# Nanobody mutations at the interface with a Rhodobacterales Hpt domain protein

Target, an Hpt domain protein from Rhodobacterales: MIDWTQVNTLRDEIGRESFDEIIEIFIEEVEQVIDRLRSDPDPETLGDDLHFLKGSALNLGFSEFSDQCQIGESASSKGAAADVDVEGILASYENSKALFMAELPEALNA

Starting nanobody (numbered sequentially, not by an antibody scheme): EVQLVESGGGVVQPGGSLRLSCAASGFDINQGTVYWYRQAAGIERELIASIQKNDGTKYVDSVKGRFTISRDNSENTMYLQMNSLRAEDTGLYYCAAPPQPPYMTRGGFYWGQGTLVTVSS

The predicted pose of the binder on its target:
């Protein structure tokens, strides 16, 4: 489920004409971190990465993904980075991105 | 607490130059993308330039080749060099950024209060 209320609030704040470009920039930055987690997760930086992803997820309305990032960030801060379900987090991201892209045209016209 | 403070605006003739500054506090300008916007009277804010963490830059067509966005990591400050200014560049110029670590607890952007640029003959 995408939080389209949050996404439309962001769109109104940053400008309708700029929205697509800013979302593209958000996705580009998020994908750089996702690619690192996919190929070379590092327990020493995982908490900071999940913190960044959580914040970006809030702006994109990826509520489930944001919650998963929060869970992993909390575990990392307690010294349990090795217990973080990175594969589950990555799957949540991929599902959220697919849903976002599929629903985006209709959600912005509402 | 995050603050963005713009400065460097003023009155300039067409063809002139200005350099705007965006000083950040409570926020590390190097941890993500930061943006310049402008707003002419009676018009919605317009994104004009951005600089990403990897120093990649983007510009809208109307300013490309005339404006240069940059940042100074040691001063925690972003800049906009504006050359070949035109009357249509007149407006209030804002810097903006989404929340960054450790302050990523909400959606939306942080905005400065703006600095006024007037280009008039």
């Amino acid at each position: 489920m995408i939080d389209w209320t949050q996404v439309n609030t962001l769109r109104d704040e940053i400008g309708r004409e700029s929205f697509d470009e800013i979302i593209e920039i958000f996705i580009e930055e998020v994908e750089q971190v996702i690619d690192r987690l996919r190929s070379d997760p590092d327990p020493e930086t995982l908490g900071d990465d999940l913190h960044f992803l959580k914040g970006s997820a809030l702006n994109l309305g990826f509520s489930e993904f944001s919650d998963q990032c929060q869970i992993g960030e909390s575990a990392s801060s307690k010294g349990a980075a090795a217990d973080v379900d990175v594969e589950g987090i990555l799957a949540s991201y991929e599902n959220s991105k697919a849903l976002f892209m599929a629903e985006l045209p209709e959600a912005l016209n509402a | 607490e995050v603050q963005l403070v713009e400065s460097g605006g003023g009155v300039v003739q067409p063809g002139g130059s200005l350099r705007l500054s965006c000083a950040a506090s409570g926020f590390d300008i190097n941890q993500g993308t930061v943006y310049w916007y402008r707003q002419a009277a009676g018009i919605e804010r317009e994104l004009i330039a951005s600089i990403q963490k990897n120093d990649g830059t983007k510009y809208v067509d109307s300013v490309k080749g005339r404006f240069t966005i940059s940042r100074d990591n040691s001063e925690n400050t972003m800049y906009l060099q504006m050359n070949s200014l035109r009357a249509e560049d007149t407006g209030l110029y804002y810097c903006a950024a989404p929340p960054q670590p450790p302050y990523m607890t909400r959606g939306g952007f942080y905005w400065g209060q703006g600095t006024l640029v007037t280009v008039s003959s």

All structures and binding effects here were computed, and experiments might show something different.

## CDR3 and the side chains of CDR1 and CDR2

The predicted effect of G108R, in the binder's CDR3, was negative relative to the starting design, which served as the reference. The glycine backbone had hydrogen-bonded to target N59, whereas arginine lost that bond and only grazed target E13. New packing of binder Y37 against target S18 apparently did not compensate.

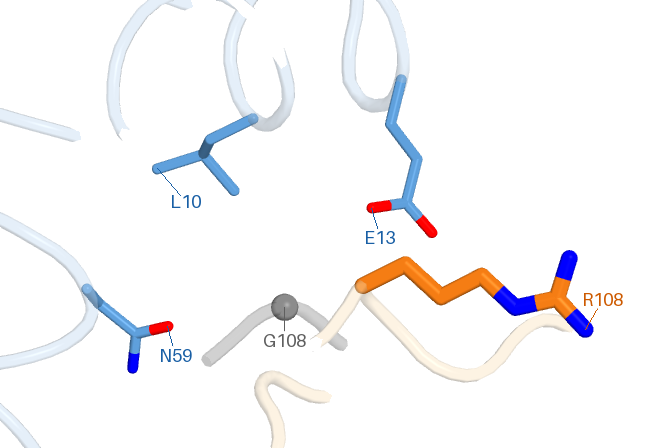
G108R, with the old residue in gray, the new one in orange and target L10, E13 and N59 in blue. In every panel, a dashed line is a polar contact in that particular model; some don't hold up in repeat predictions, and the text doesn't count them.

The double mutant Y35V/K58I was strongly disfavored by the calculation. In the reference, Y35 of CDR1 rested against target I22, and K58 of CDR2 formed a salt bridge with target E28. The mutations removed an aromatic ring and a charge together, and the mutant could not be placed reliably on the target.

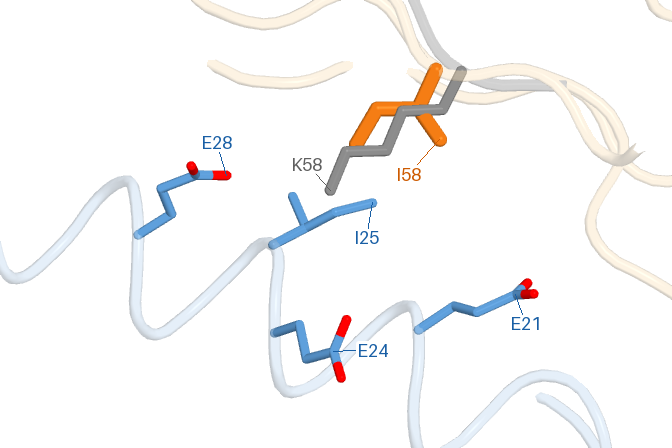
K58I with target E21, E24, I25 and E28.

Combining Q31I in CDR1 with F109M in CDR3 gave a design predicted to bind more weakly. Position 31 only brushed target F52 with either side chain. F109 had packed against target L10, I14, I22 and F26; methionine retained only the I14 packing and a backbone hydrogen bond to target E13. Poorer filling of this hydrophobic patch was a plausible cause, although F109M was not tested alone.

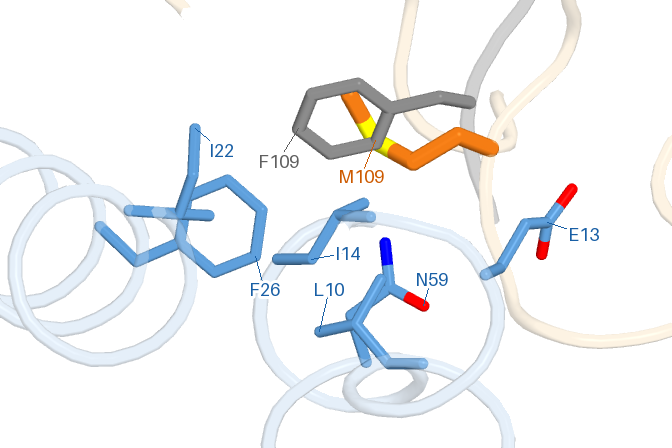
F109M with target L10, E13, I14, I22, F26 and N59.

K58Y was expected to be a weaker binder. Tyrosine lay against target E21 in place of the salt bridge to target E28, and binder L47 lost its packing on target S18. A positive charge probably suited this acidic stretch better than a neutral ring.

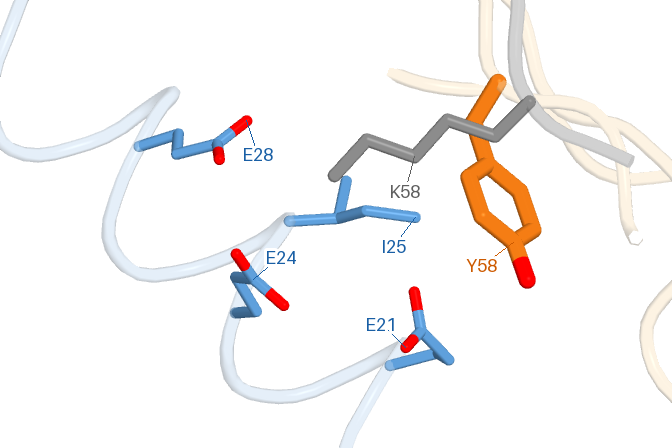
K58Y beside target E21, E24, I25 and E28.

M104E, in CDR3, left predicted binding essentially unchanged and was not carried forward. Methionine had packed against target H51, F52 and G55, while glutamate made only marginal contact with H51. The contacts did not explain why this loss was tolerated.

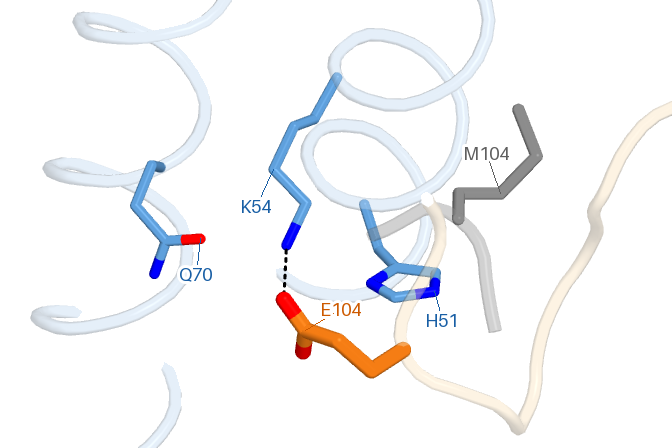
M104E with target H51, K54 and Q70, the old binder superimposed on the new pose.

The calculation disfavored the nearby mutation R106W. Arginine had scarcely reached target L58, and tryptophan scarcely reached target Q6. The large ring thus gained no substantial packing, but such faint contacts left the decline unexplained.

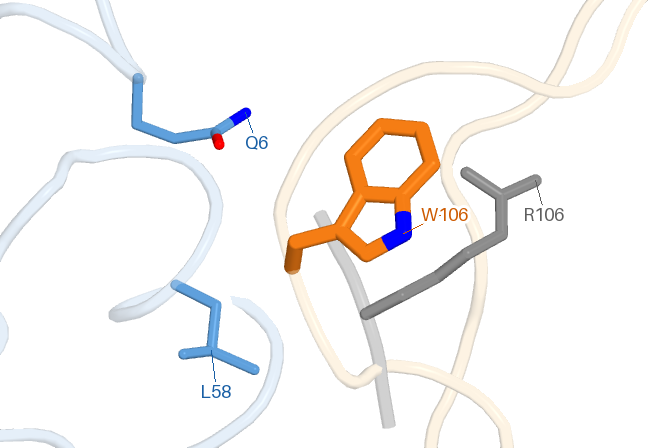
R106W near target Q6 and L58.

F109Y had a large negative predicted effect. No dependable binding geometry emerged, although the mutation added only a hydroxyl group. Phenylalanine had sat among target L10, I14, I22 and F26, where an added polar group may have lacked both room and a hydrogen-bond partner.

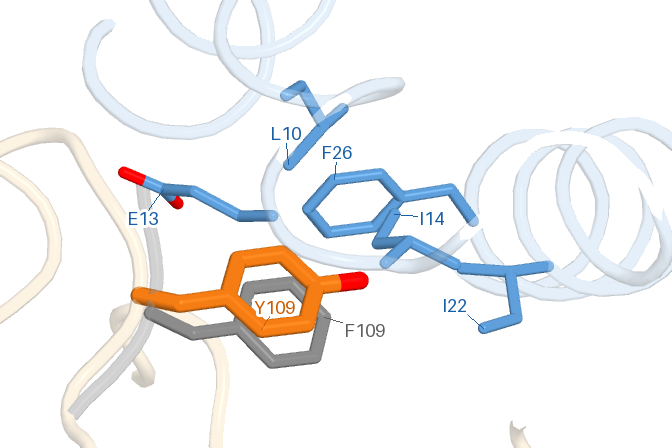
F109Y with target L10, E13, I14, I22 and F26.

The Y35S mutant was predicted to bind more weakly. Serine removed the ring that had covered target I22, and the binder's placement became uncertain. As with the earlier valine, a short side chain may have been unable to reach this nonpolar surface.

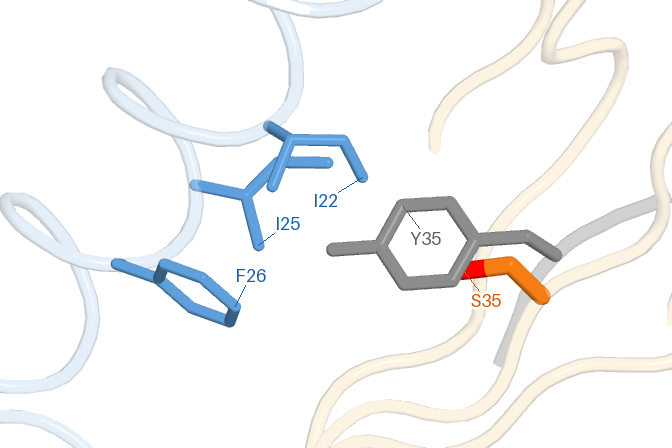
Y35S beside target I22, I25 and F26.

## Backbone contacts and prolines in the loops

Together, P101Y and G108Q in CDR3 were about neutral in the calculation, so the reference was retained. Position 101 exchanged packing on target H51 for a backbone hydrogen bond to it, while Q108 lost the bond to target N59 and skimmed target T9 and E13. Binder Y37, P99 and Q100 gained packing on target S18, N59 and F52, respectively. Meanwhile, binder T33 lost its packing on target I25 and its backbone bond to target E29, and binder L47 ceased packing on target S18. These gains and losses may have balanced.

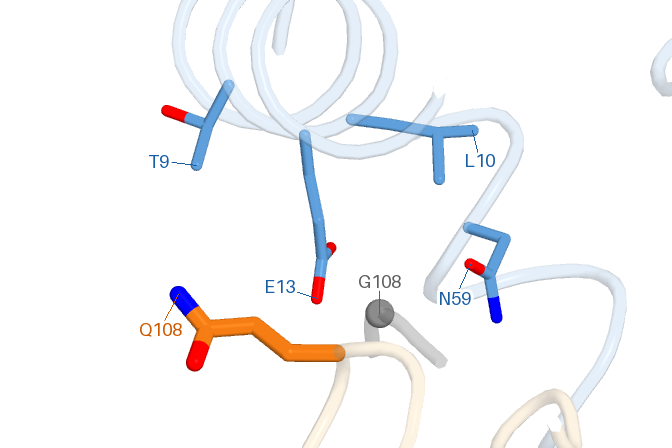
G108Q with target T9, L10, E13 and N59.

For G108A, the predicted effect was negative. Even a methyl group abolished the backbone hydrogen bond to target N59, leaving only a faint contact with target E13. This suggested that the bond required a close approach or backbone conformation available to glycine.

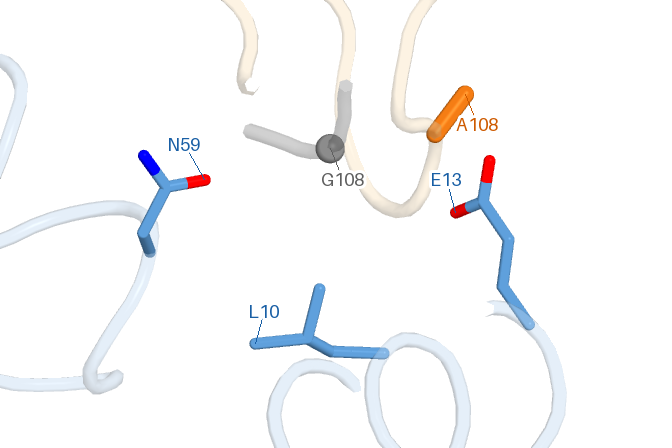
G108A near target L10, E13 and N59.

G108N was disfavored by the calculation. Asparagine packed against target E13, but the bond to target N59 again disappeared. In the binder framework, Y37 lost its packing on target I14, and E44 came close to target E17, a potentially repulsive pairing of negative charges.

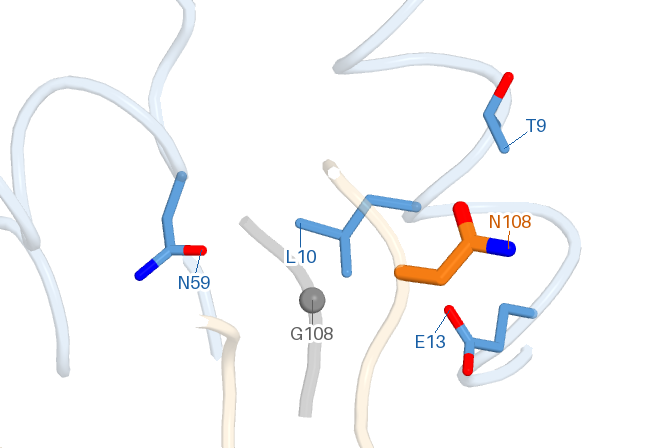
G108N with target T9, L10, E13 and N59.

The T33N/R106K mutant was expected to be a much weaker binder. T33 of CDR1 had packed on target I25 and hydrogen-bonded to target E29 through both backbone and side chain, whereas R106 had only grazed target L58. Asparagine may have failed to reproduce threonine's mix of polar and nonpolar contacts, but the paired mutations and an unreliable modelled complex left the cause open.

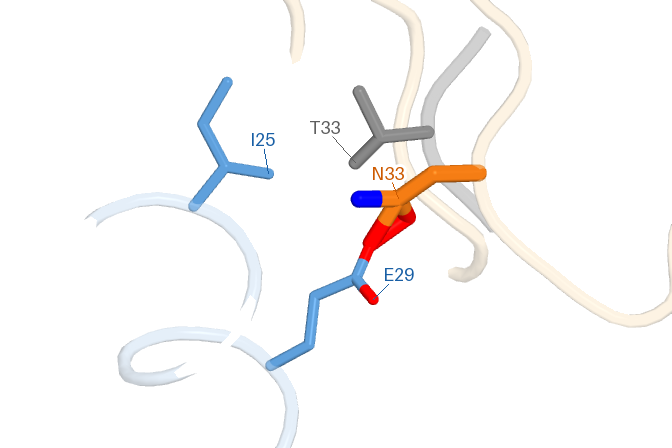
T33N beside target I25 and E29.

With P98L and G108Y in CDR3, the nanobody was predicted to bind far more weakly. P98 had rested on target F26, and G108 had supplied the backbone bond to target N59. Replacing both with bulkier residues may have reshaped the loop, though the mutant's position was too uncertain to assign contacts.

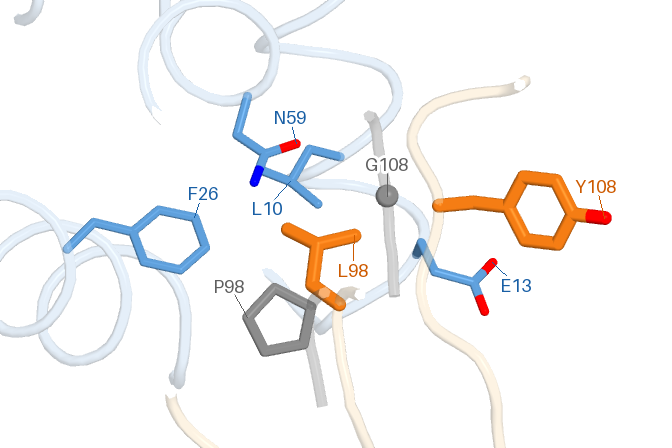
G108Y and P98L with target L10, E13, F26 and N59.

## CDR2 and the target helix around E21 and I25

S50Y, in CDR2, was predicted to bind more tightly and became the reference. Serine had hardly reached target I25. Tyrosine packed against both I25 and E21 of the target and hydrogen-bonded to E21. A ring with a polar tip appeared well suited to these neighboring hydrophobic and acidic residues.

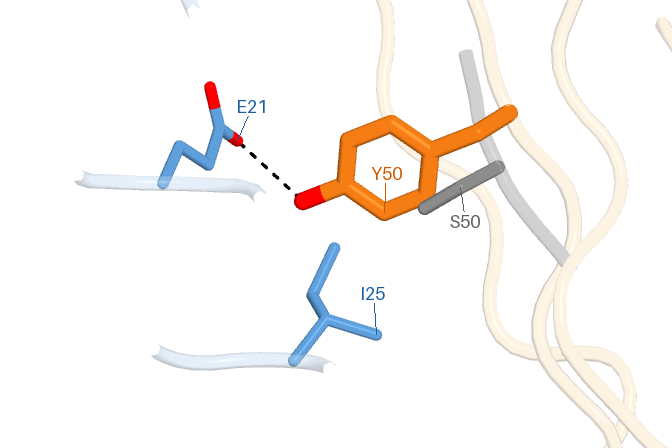
S50Y beside target E21 and I25.

Against this new reference, Y50M/P102L had a strongly negative predicted effect. Methionine preserved the packing on target E21 and I25 but not the hydrogen bond. In CDR3, L102 lost proline's backbone bond to target H51, and binder M104 also stopped packing on that histidine. Either site could have accounted for the decline.

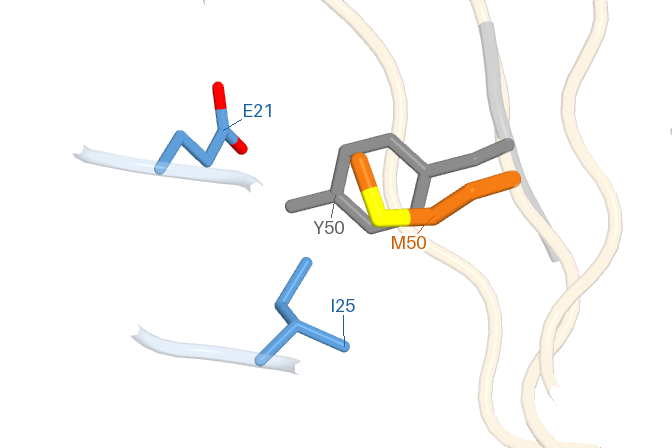
Y50M with target E21 and I25.

The calculation heavily disfavored Y35R combined with Q52Y. Binder Y35 had packed on target I22, while Q52 of CDR2 only lightly contacted target I25 and E28 in this reference. No trustworthy arrangement was obtained, as with the other replacements of Y35. A charge beside target I22 was a plausible liability, although Q52Y may have contributed.

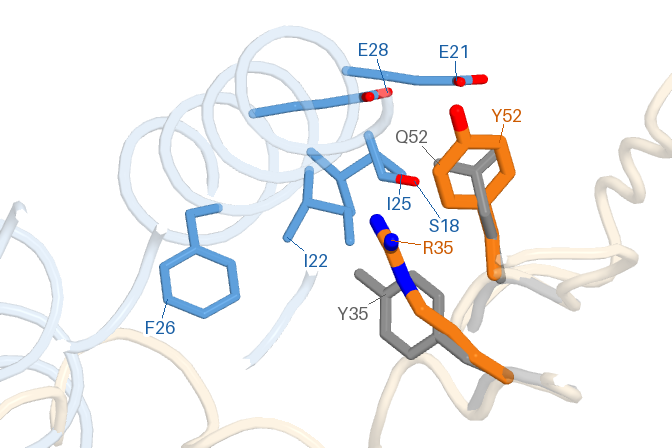
Y35R and Q52Y with target S18, E21, I22, I25, F26 and E28, the mutant superimposed on the earlier design's pose.

Y50N/R106E was expected to be a far weaker binder. Asparagine kept a hydrogen bond to target E21 but gave up the packing on target E21 and I25. Position 106 shifted its slight contact from target L58 to Q6, and binder M104 lost its packing on target H51. The hydrogen bond alone may have been insufficient at position 50, but the charge reversal at 106 prevented a firm attribution.

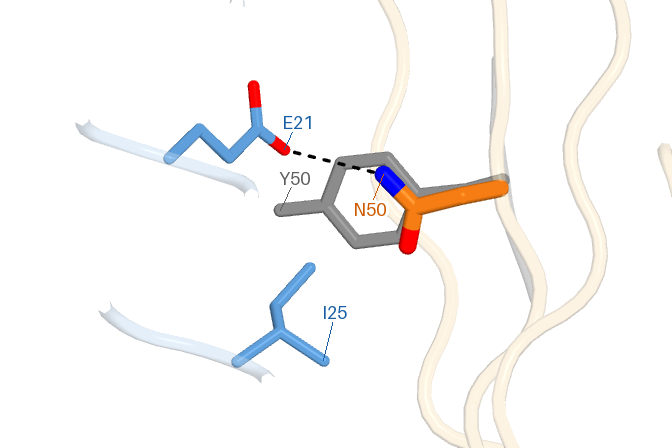
Y50N with target E21 and I25.

## CDR3 near target Q6, L58 and N59

The CDR3 pair T105D/G107P was favored by the calculation and became the reference. Position 105 had no consistent target contact before or after. G107 had only brushed target L58 and N59, whereas proline packed against both and against target Q6. Its ring probably added contact surface and may have stiffened the loop, although an indirect contribution from D105 could not be excluded.

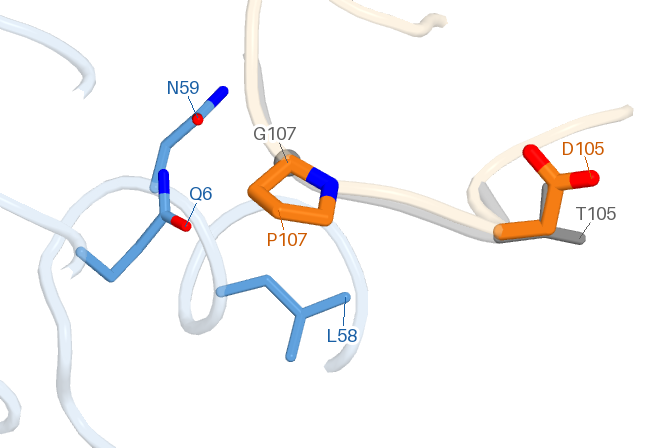
G107P and T105D with target Q6, L58 and N59.

## The interface as a whole

The best design carried S50Y, T105D and G107P. It was predicted to bind much more tightly than the starting nanobody, and its interface was modelled with confidence.

Final nanobody: EVQLVESGGGVVQPGGSLRLSCAASGFDINQGTVYWYRQAAGIERELIAYIQKNDGTKYVDSVKGRFTISRDNSENTMYLQMNSLRAEDTGLYYCAAPPQPPYMDRPGFYWGQGTLVTVSS

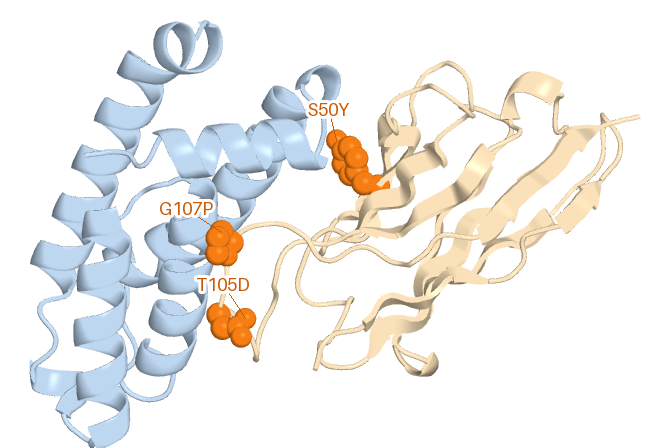
The final complex, with the target in pale blue, the binder in pale orange and side chains differing from the start as orange spheres.

The predictions favored aromatic binder residues against the target's hydrophobic helical surface: F109 on L10, I14 and F26, Y35 on I22, and Y50 on I25, with a hydrogen bond to target E21. Framework Y37 and W111 covered target I14, and binder P98 met target F26. Along the acidic stretch, binder T33 and Q52 hydrogen-bonded to target E29 and E28, respectively. Lysine was preferred at binder position 58, where its salt bridge was to target E21 in the final model.

In CDR3, the calculations favored P107, tested only with D105, next to a glycine at 108 that preserved the backbone bond to target N59. Binder P102 and M104 engaged the surface around target H51, although position 104 tolerated glutamate. The clearest changes to avoid, according to the predictions, were a hydroxyl on the ring at binder position 109, a small residue at 35, tyrosine at 58, tryptophan at 106 and a side chain introduced on its own at 108.